A nanobody against a YbaB/EbfC family nucleoid-associated protein from the Parcubacteria group

Target sequence, possibly a single domain: MLDKLKQLKEARDIQKNLQNEKFSEERDGVGVVINGVFSVEKVFLNAELSKEGQENLIRECFNAAIKRAQTNMAAKFSGMVRG

Starting nanobody sequence: QVQLQESGGGLVQAGGSLRLSCAASGGIASMRNVAWFRQAPGKAREFAAGIIGRRGYIDYEDSVKGRFTISRDNAKNTMYLQMNSLKPEDTAVYYCAAGKSGAISSNRDVDEYDYWGKGTQVTVSS

Predicted starting complex, target first:
């Protein structure tokens, strides 16, 4: 019981730390900010661009930001496992 | 050739306010990301507040949220930190920082920022 409560608290601390990290990409005034648990925190659009232009750029920004967050998380877990 | 220069530090009583400025030579408008870090005596340099991207996503460290306000004025090549309701634990050297990258892999990491000011001392007395 006590070991499970400690593990739950440690998991919450890890999640909070991941939520505090921000990953972003911005192109032509279109952009995204996501956190380390892959939640989207902000989207920026540029109304001077066509609807299609905004859709294409936001997709690219999401994919780039997600890849960056995945790379950062992989590096952190690799460092933790080295022992 | 970008140089950052902080100003506005000083001694203030607890509960008081200070406004820090960070002037950039070579154009803060070319900087995608800007931040204030602080280093208390005997501690590591730690993130306080930052702006991600030119469209301006603002992030605050929990202990300053609601009391500090970060802003930037690209026309004046200046970033600001308005510090209200100051506490003795806010005593630190405050550094402005800026980065050119349009991509951020951890906005609270000192390694994400290419340019740094010399720092300005803020001392909050009780």
């Amino acid at each position: 019981m006590l070991d499970k409560l400690k593990q739950l608290k440690e998991a919450r601390d890890i999640q909070k730390n991941l939520q505090n990290e921000k990953f972003s990409e911005e192109r032509d005034g279109v952009g995204v900010v996501i956190n380390g648990v892959f939640s989207v925190e902000k989207v920026f659009l540029n109304a001077e661009l066509s609807k299609e232009g905004q859709e294409n750029l936001i997709r690219e920004c999401f994919n780039a930001a997600i890849k960056r967050a995945q790379t950062n998380m992989a590096a952190k877990f690799s460092g933790m496992v080295r022992g | 050739q970008v140089q950052l220069q902080e100003s506005g530090g000083g001694l203030v009583q607890a509960g008081g306010s200070l406004r820090l400025s960070c002037a950039a030579s070579g154009g803060i408008a070319s900087m995608r990301n800007v931040a204030w870090f602080r280093q208390a005596p005997g501690k590591a340099r730690e993130f306080a507040a930052g702006i991600i991207g030119r469209r301006g996503y603002i992030d605050y460290e929990d202990s300053v949220k609601g009391r500090f306000t970060i802003s930037r004025d690209n026309a004046k090549n200046t970033m600001y930190l308005q510090m209200n309701s100051l506490k003795p634990e806010d005593t630190a050297v405050y550094y402005c920082a800026a980065g050119k990258s349009g991509a951020i892999s951890s906005n609270r990491d000192v390694d994400e920022y290419d340019y740094w000011g010399k720092g300005t001392q803020v001392t909050v007395s009780s």

The site spans the target's strand residues K22 to E26, V33, E41, K42 and F44, loop residues E21, G29 and L45, and helical residues N20, R68, T71 and N72. The nanobody initially binds mainly through CDR2 and CDR3. Both chains are numbered sequentially, without an antibody numbering scheme, and every mutation is in the nanobody. All structures and effects on binding are computed rather than measured, and may be mistaken.

Mutant 1. A103G removes a CDR3 methyl group that rests against target R68. The mutation is expected to enhance affinity and becomes the running best. The backbone at 103 now hydrogen-bonds to R68, probably because glycine lets the main chain approach more closely or turn more freely.

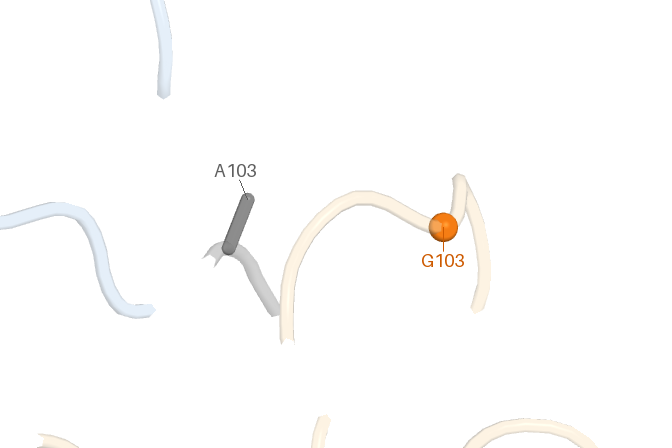
A103G with the old binder overlaid on the new pose, in the close-up scheme of gray for the old side chain, orange for the new and blue for target residues, none of which is near enough to draw here. These views use one predicted model apiece and draw its polar contacts as dashes; the description keeps to bonds found in a majority of the models.

Mutant 2. G103W places an indole on the glycine whose backbone bonds to target R68. The result is a far poorer predicted binder than the running best. Tryptophan lies against R68, but the hydrogen bond disappears, suggesting that side-chain contact is a poor substitute for it.

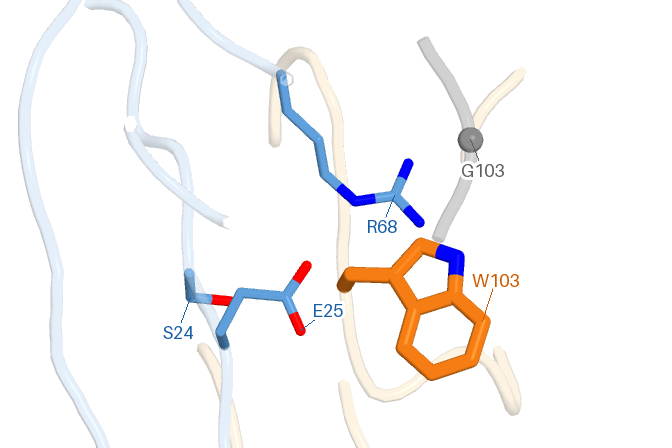
G103W with target S24, E25 and R68, the old binder overlaid on the new pose.

Mutant 3. S105K replaces a CDR3 serine that also bonds to target R68 through its backbone. This is expected to reduce affinity, and serine stays. Lysine contacts R68 without that bond, and the proximity of their positive charges is plausibly unfavorable.

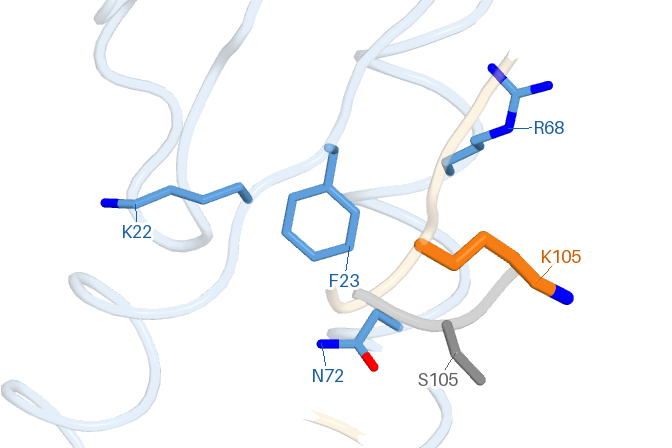
S105K with target K22, F23, R68 and N72.

Mutant 4. G102A adds a methyl group to a CDR3 residue that has no persistent contact with the target. The mutant is a better predicted binder, so the running best becomes G102A/A103G. A102 forms a main-chain hydrogen bond with the backbone of target E26, and nanobody R32 gains a salt bridge to E26. Alanine, being less flexible than glycine, may settle the loop in a suitable conformation.

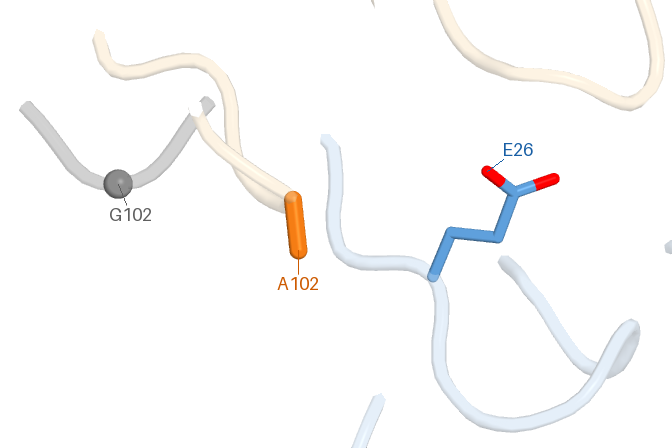
G102A with target E26, the old binder overlaid on the new pose.

Mutant 5. A29S adds a hydroxyl to a CDR1 residue that does not engage the target. Predicted affinity is essentially unchanged, and the mutation is not retained. Serine finds no lasting partner on the target either.

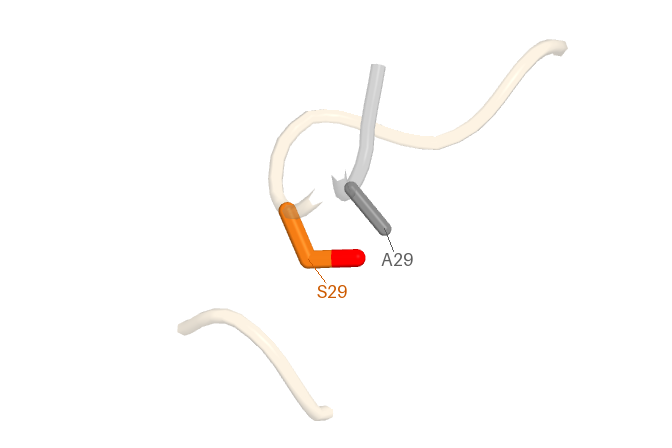
A29S, with no target residue near enough to draw.

Mutant 6. G53Y introduces an aromatic ring at a CDR2 glycine that only grazes target E26. It is expected to reduce affinity sharply and is discarded. Tyrosine contacts target E26 and F44 and hydrogen-bonds to E26 and the G29 backbone, but nanobody R54 and R55 lose their backbone bonds to E26. The ring apparently makes its own contacts by displacing its neighbors.

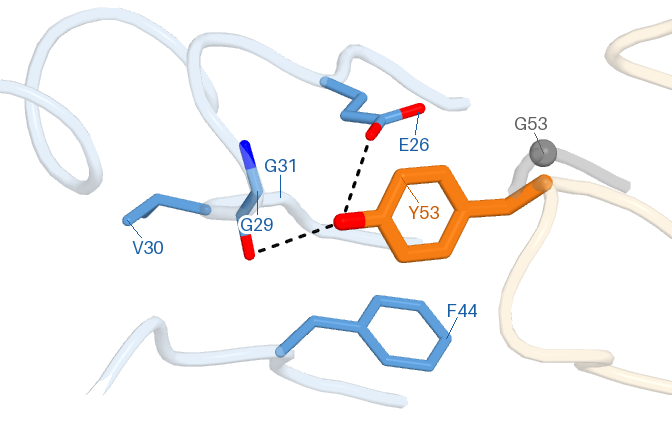
G53Y with target E26, G29, V30, G31 and F44.

Mutant 7. I104W enlarges a CDR3 residue whose main chain pairs with that of target S24. A poorer predicted binder results, so isoleucine remains. Tryptophan rests on target R68 and T71, and the flanking G103 and S105 gain backbone bonds to R68. However, the S24 pairing, the R32 salt bridge to target E26, and the contacts of nanobody I52 and Y57 with target K22 are lost. The ring seems to favor the helix at the strand's expense.

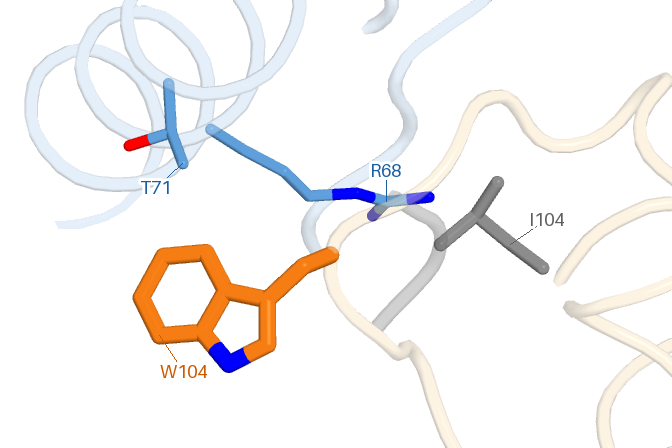
I104W with target R68 and T71, the old binder overlaid on the new pose.

Mutant 8. N107E puts an acid in place of a CDR3 asparagine that lies against target K22 and hydrogen-bonds to its backbone. The change is expected to enhance affinity, making G102A/A103G/N107E the running best. Glutamate keeps the main-chain pairing with K22, extends along target F23 and S24, bonds to the S24 backbone and forms a salt bridge with target R68. Its reach and charge probably outweigh the loss of the I52 and Y57 contacts with K22. Nanobody R32 also trades its salt bridge to E26 for a bond to the S24 backbone, close to the positive R68.

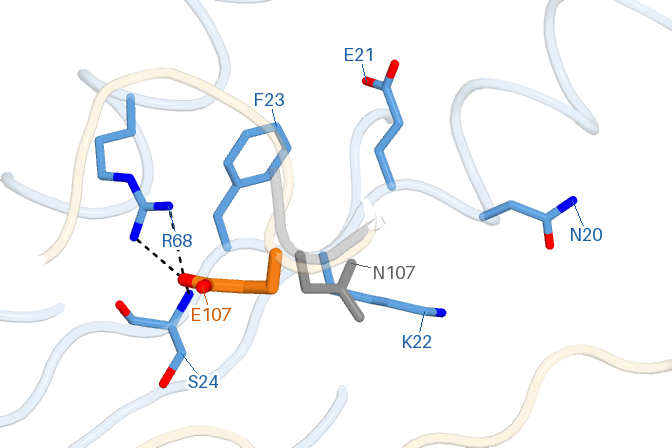
N107E with target N20, E21, K22, F23, S24 and R68.

Mutant 9. I52L moves the branch point of a CDR2 side chain in slight contact with target S24 and E26. This mutant is a much poorer predicted binder and is set aside. Leucine only brushes target K22 and S24. Nanobody Y57 and A102 gain contacts, while R32 and G103 lose their bonds to target S24 and R68. The contacts do not readily explain so large an effect.

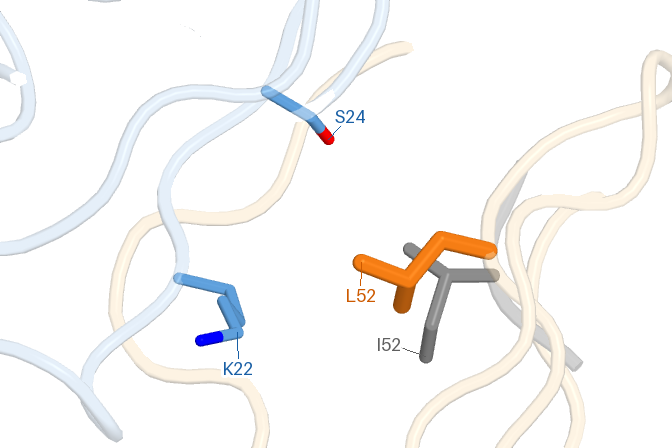
I52L with target K22 and S24.

Mutant 10. G53S gives a small polar side chain to the glycine beside target E26. No appreciable change in affinity is expected, and glycine is kept. Serine lightly touches target S24, E26 and F44, and nanobody I52 gains contacts as R55 and R108 lose some. The position appears to have room for serine, though not for tyrosine.

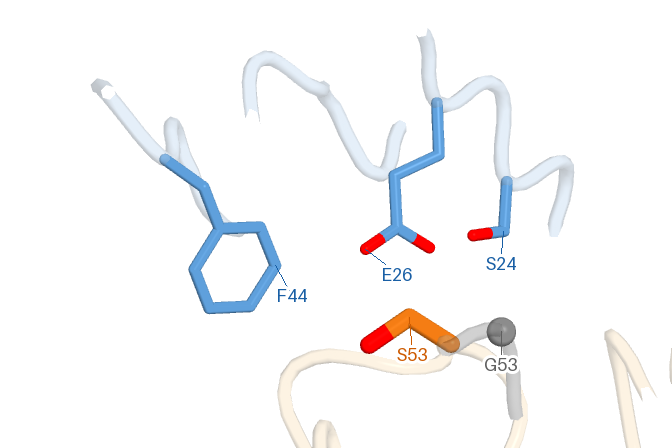
G53S with target S24, E26 and F44.

Mutant 11. G99V adds a branched side chain at a CDR3 position with no regular target contact. The mutant is a comparable predicted binder, leaving the running best in place. Valine likewise stays out of the interface.

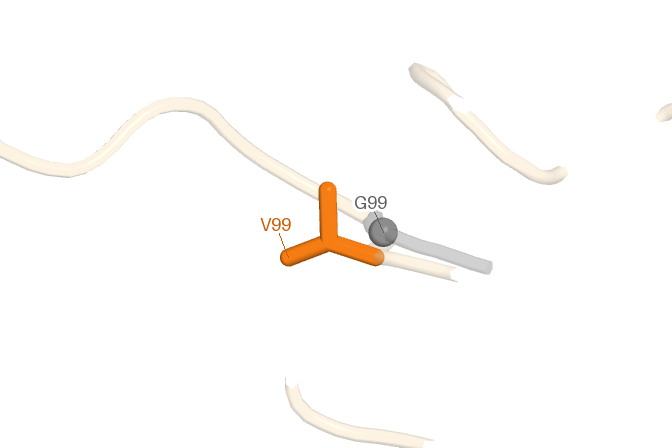
G99V, with no target residue near enough to draw.

Mutant 12. R32H shortens the CDR1 arginine that bonds to the backbone of target S24 and lies near target R68. The substitution is expected to reduce affinity and is not adopted. Histidine no longer engages the target, and nanobody G103 and S105 lose their bonds to R68, although I52 and Y57 gain contacts. Arginine's reach and hydrogen bonding seem to matter more than any repulsion from R68.

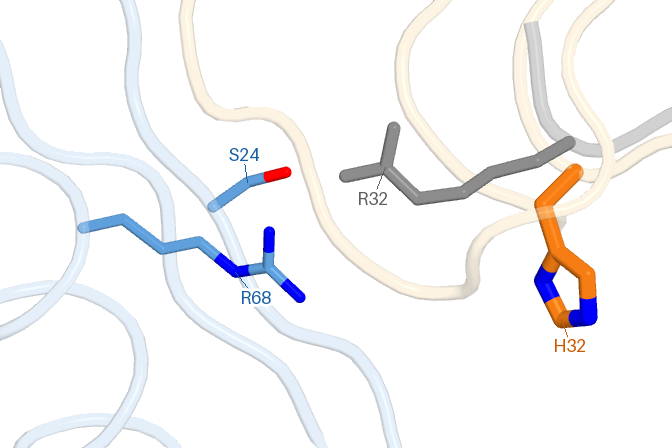
R32H with target S24 and R68.

Mutant 13. I52E brings a charge to the isoleucine that skims target S24 and E26. It yields a poorer predicted binder, and isoleucine stays. Glutamate rests against S24, but nanobody Y57 loses its bond to target E41, and nanobody D59 its contact with target K22. Since leucine also fares badly, isoleucine's particular shape may help position the surrounding residues.

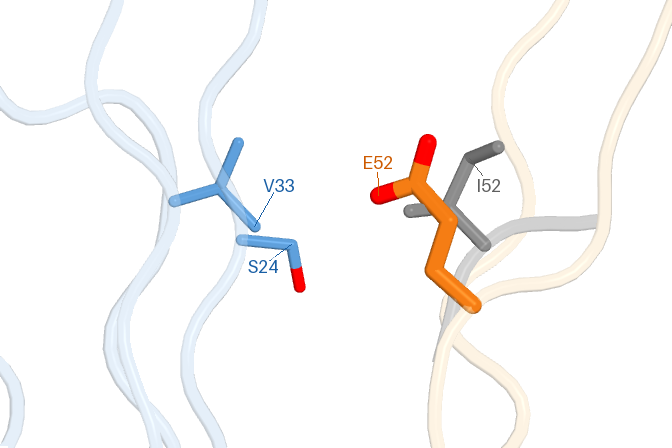
I52E with target S24 and V33.

Mutant 14. E107Y replaces the glutamate that links the target's K22 to S24 segment with R68. Affinity is expected to fall steeply, so glutamate is retained. The pose shifts, and tyrosine lies against target K22, S24 and V33 without the salt bridge or backbone bonds. Nanobody R32 and Y57 lose hydrogen bonds too. New contacts from I104 apparently cannot replace this polar anchor.

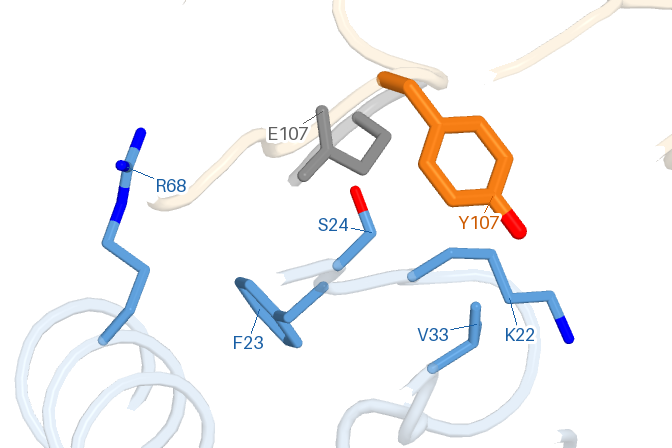
E107Y with target K22, F23, S24, V33 and R68.

Mutant 15. D59E adds a methylene to the CDR2 aspartate that contacts target K22. The mutant is a far poorer predicted binder and is dropped. No reliable binding pose emerges, so the contacts cannot explain the result. Preserving the charge alone appears insufficient.

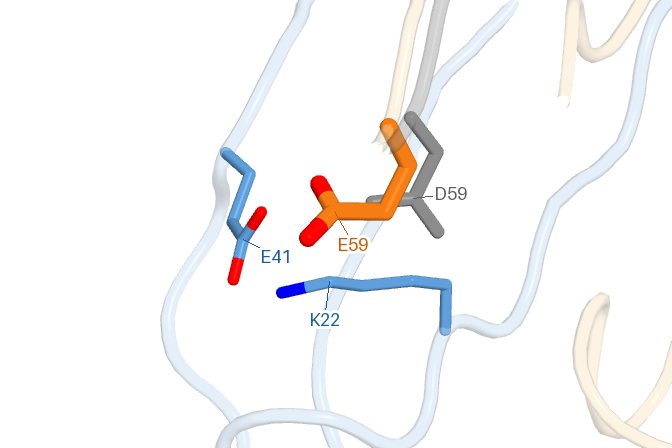
D59E with target K22 and E41.

Mutant 16. G103L places an aliphatic side chain on the glycine bonded to target R68. This is expected to reduce affinity greatly, and glycine remains. Leucine touches R68 without the backbone bond, and nanobody E112 loses its salt bridge to R68. As with alanine and tryptophan, a side chain here probably hinders the main chain's approach.

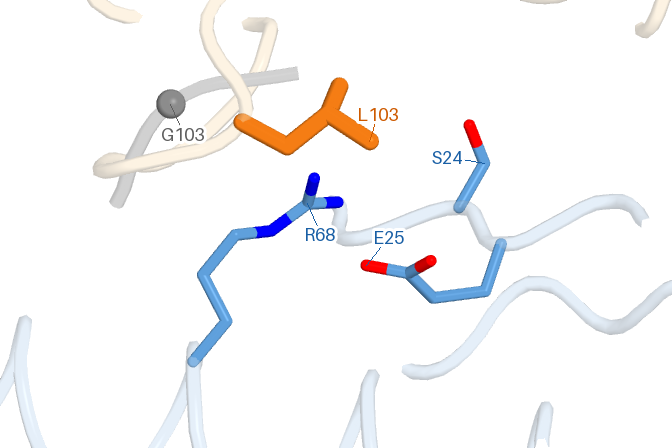
G103L with target S24, E25 and R68.

The best design overall is G102A/A103G/N107E, a far better predicted binder than the starting nanobody, with a confidently modelled interface.

Final nanobody sequence: QVQLQESGGGLVQAGGSLRLSCAASGGIASMRNVAWFRQAPGKAREFAAGIIGRRGYIDYEDSVKGRFTISRDNAKNTMYLQMNSLKPEDTAVYYCAAGKSAGISSERDVDEYDYWGKGTQVTVSS

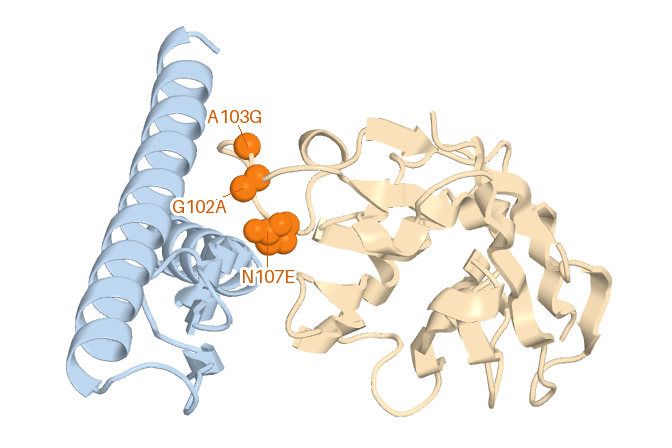
The final complex, with the target in pale blue, the binder in pale orange and the side chains that differ from the start as orange spheres.

The predictions favor a binder that hydrogen-bonds to the target's backbone at K22 and S24 while surrounding target R68 with main-chain oxygens and acids. In CDR3, this means glycine at 103, serine rather than lysine at 105, and glutamate at 107, with E112 also pairing with R68. Isoleucine is preferred to tryptophan at 104. Alanine is preferred to glycine at 102, although its bond to target E26 does not persist in the final model. In CDR1, arginine at 32 reaches target S24 where histidine does not.

In CDR2, the backbones of R54 and R55 hold target E26, while Y57 bonds to target E41 and covers V33, K42 and F44. The models favor keeping I52 and D59, where even conservative substitutions are costly, and a small residue at 53. Positions 29 and 99 are indifferent to the mutations tried. The main thing to avoid is bulk at 53, 103, 104 or 107, where larger side chains touch the target but sacrifice backbone hydrogen bonds and lower predicted affinity.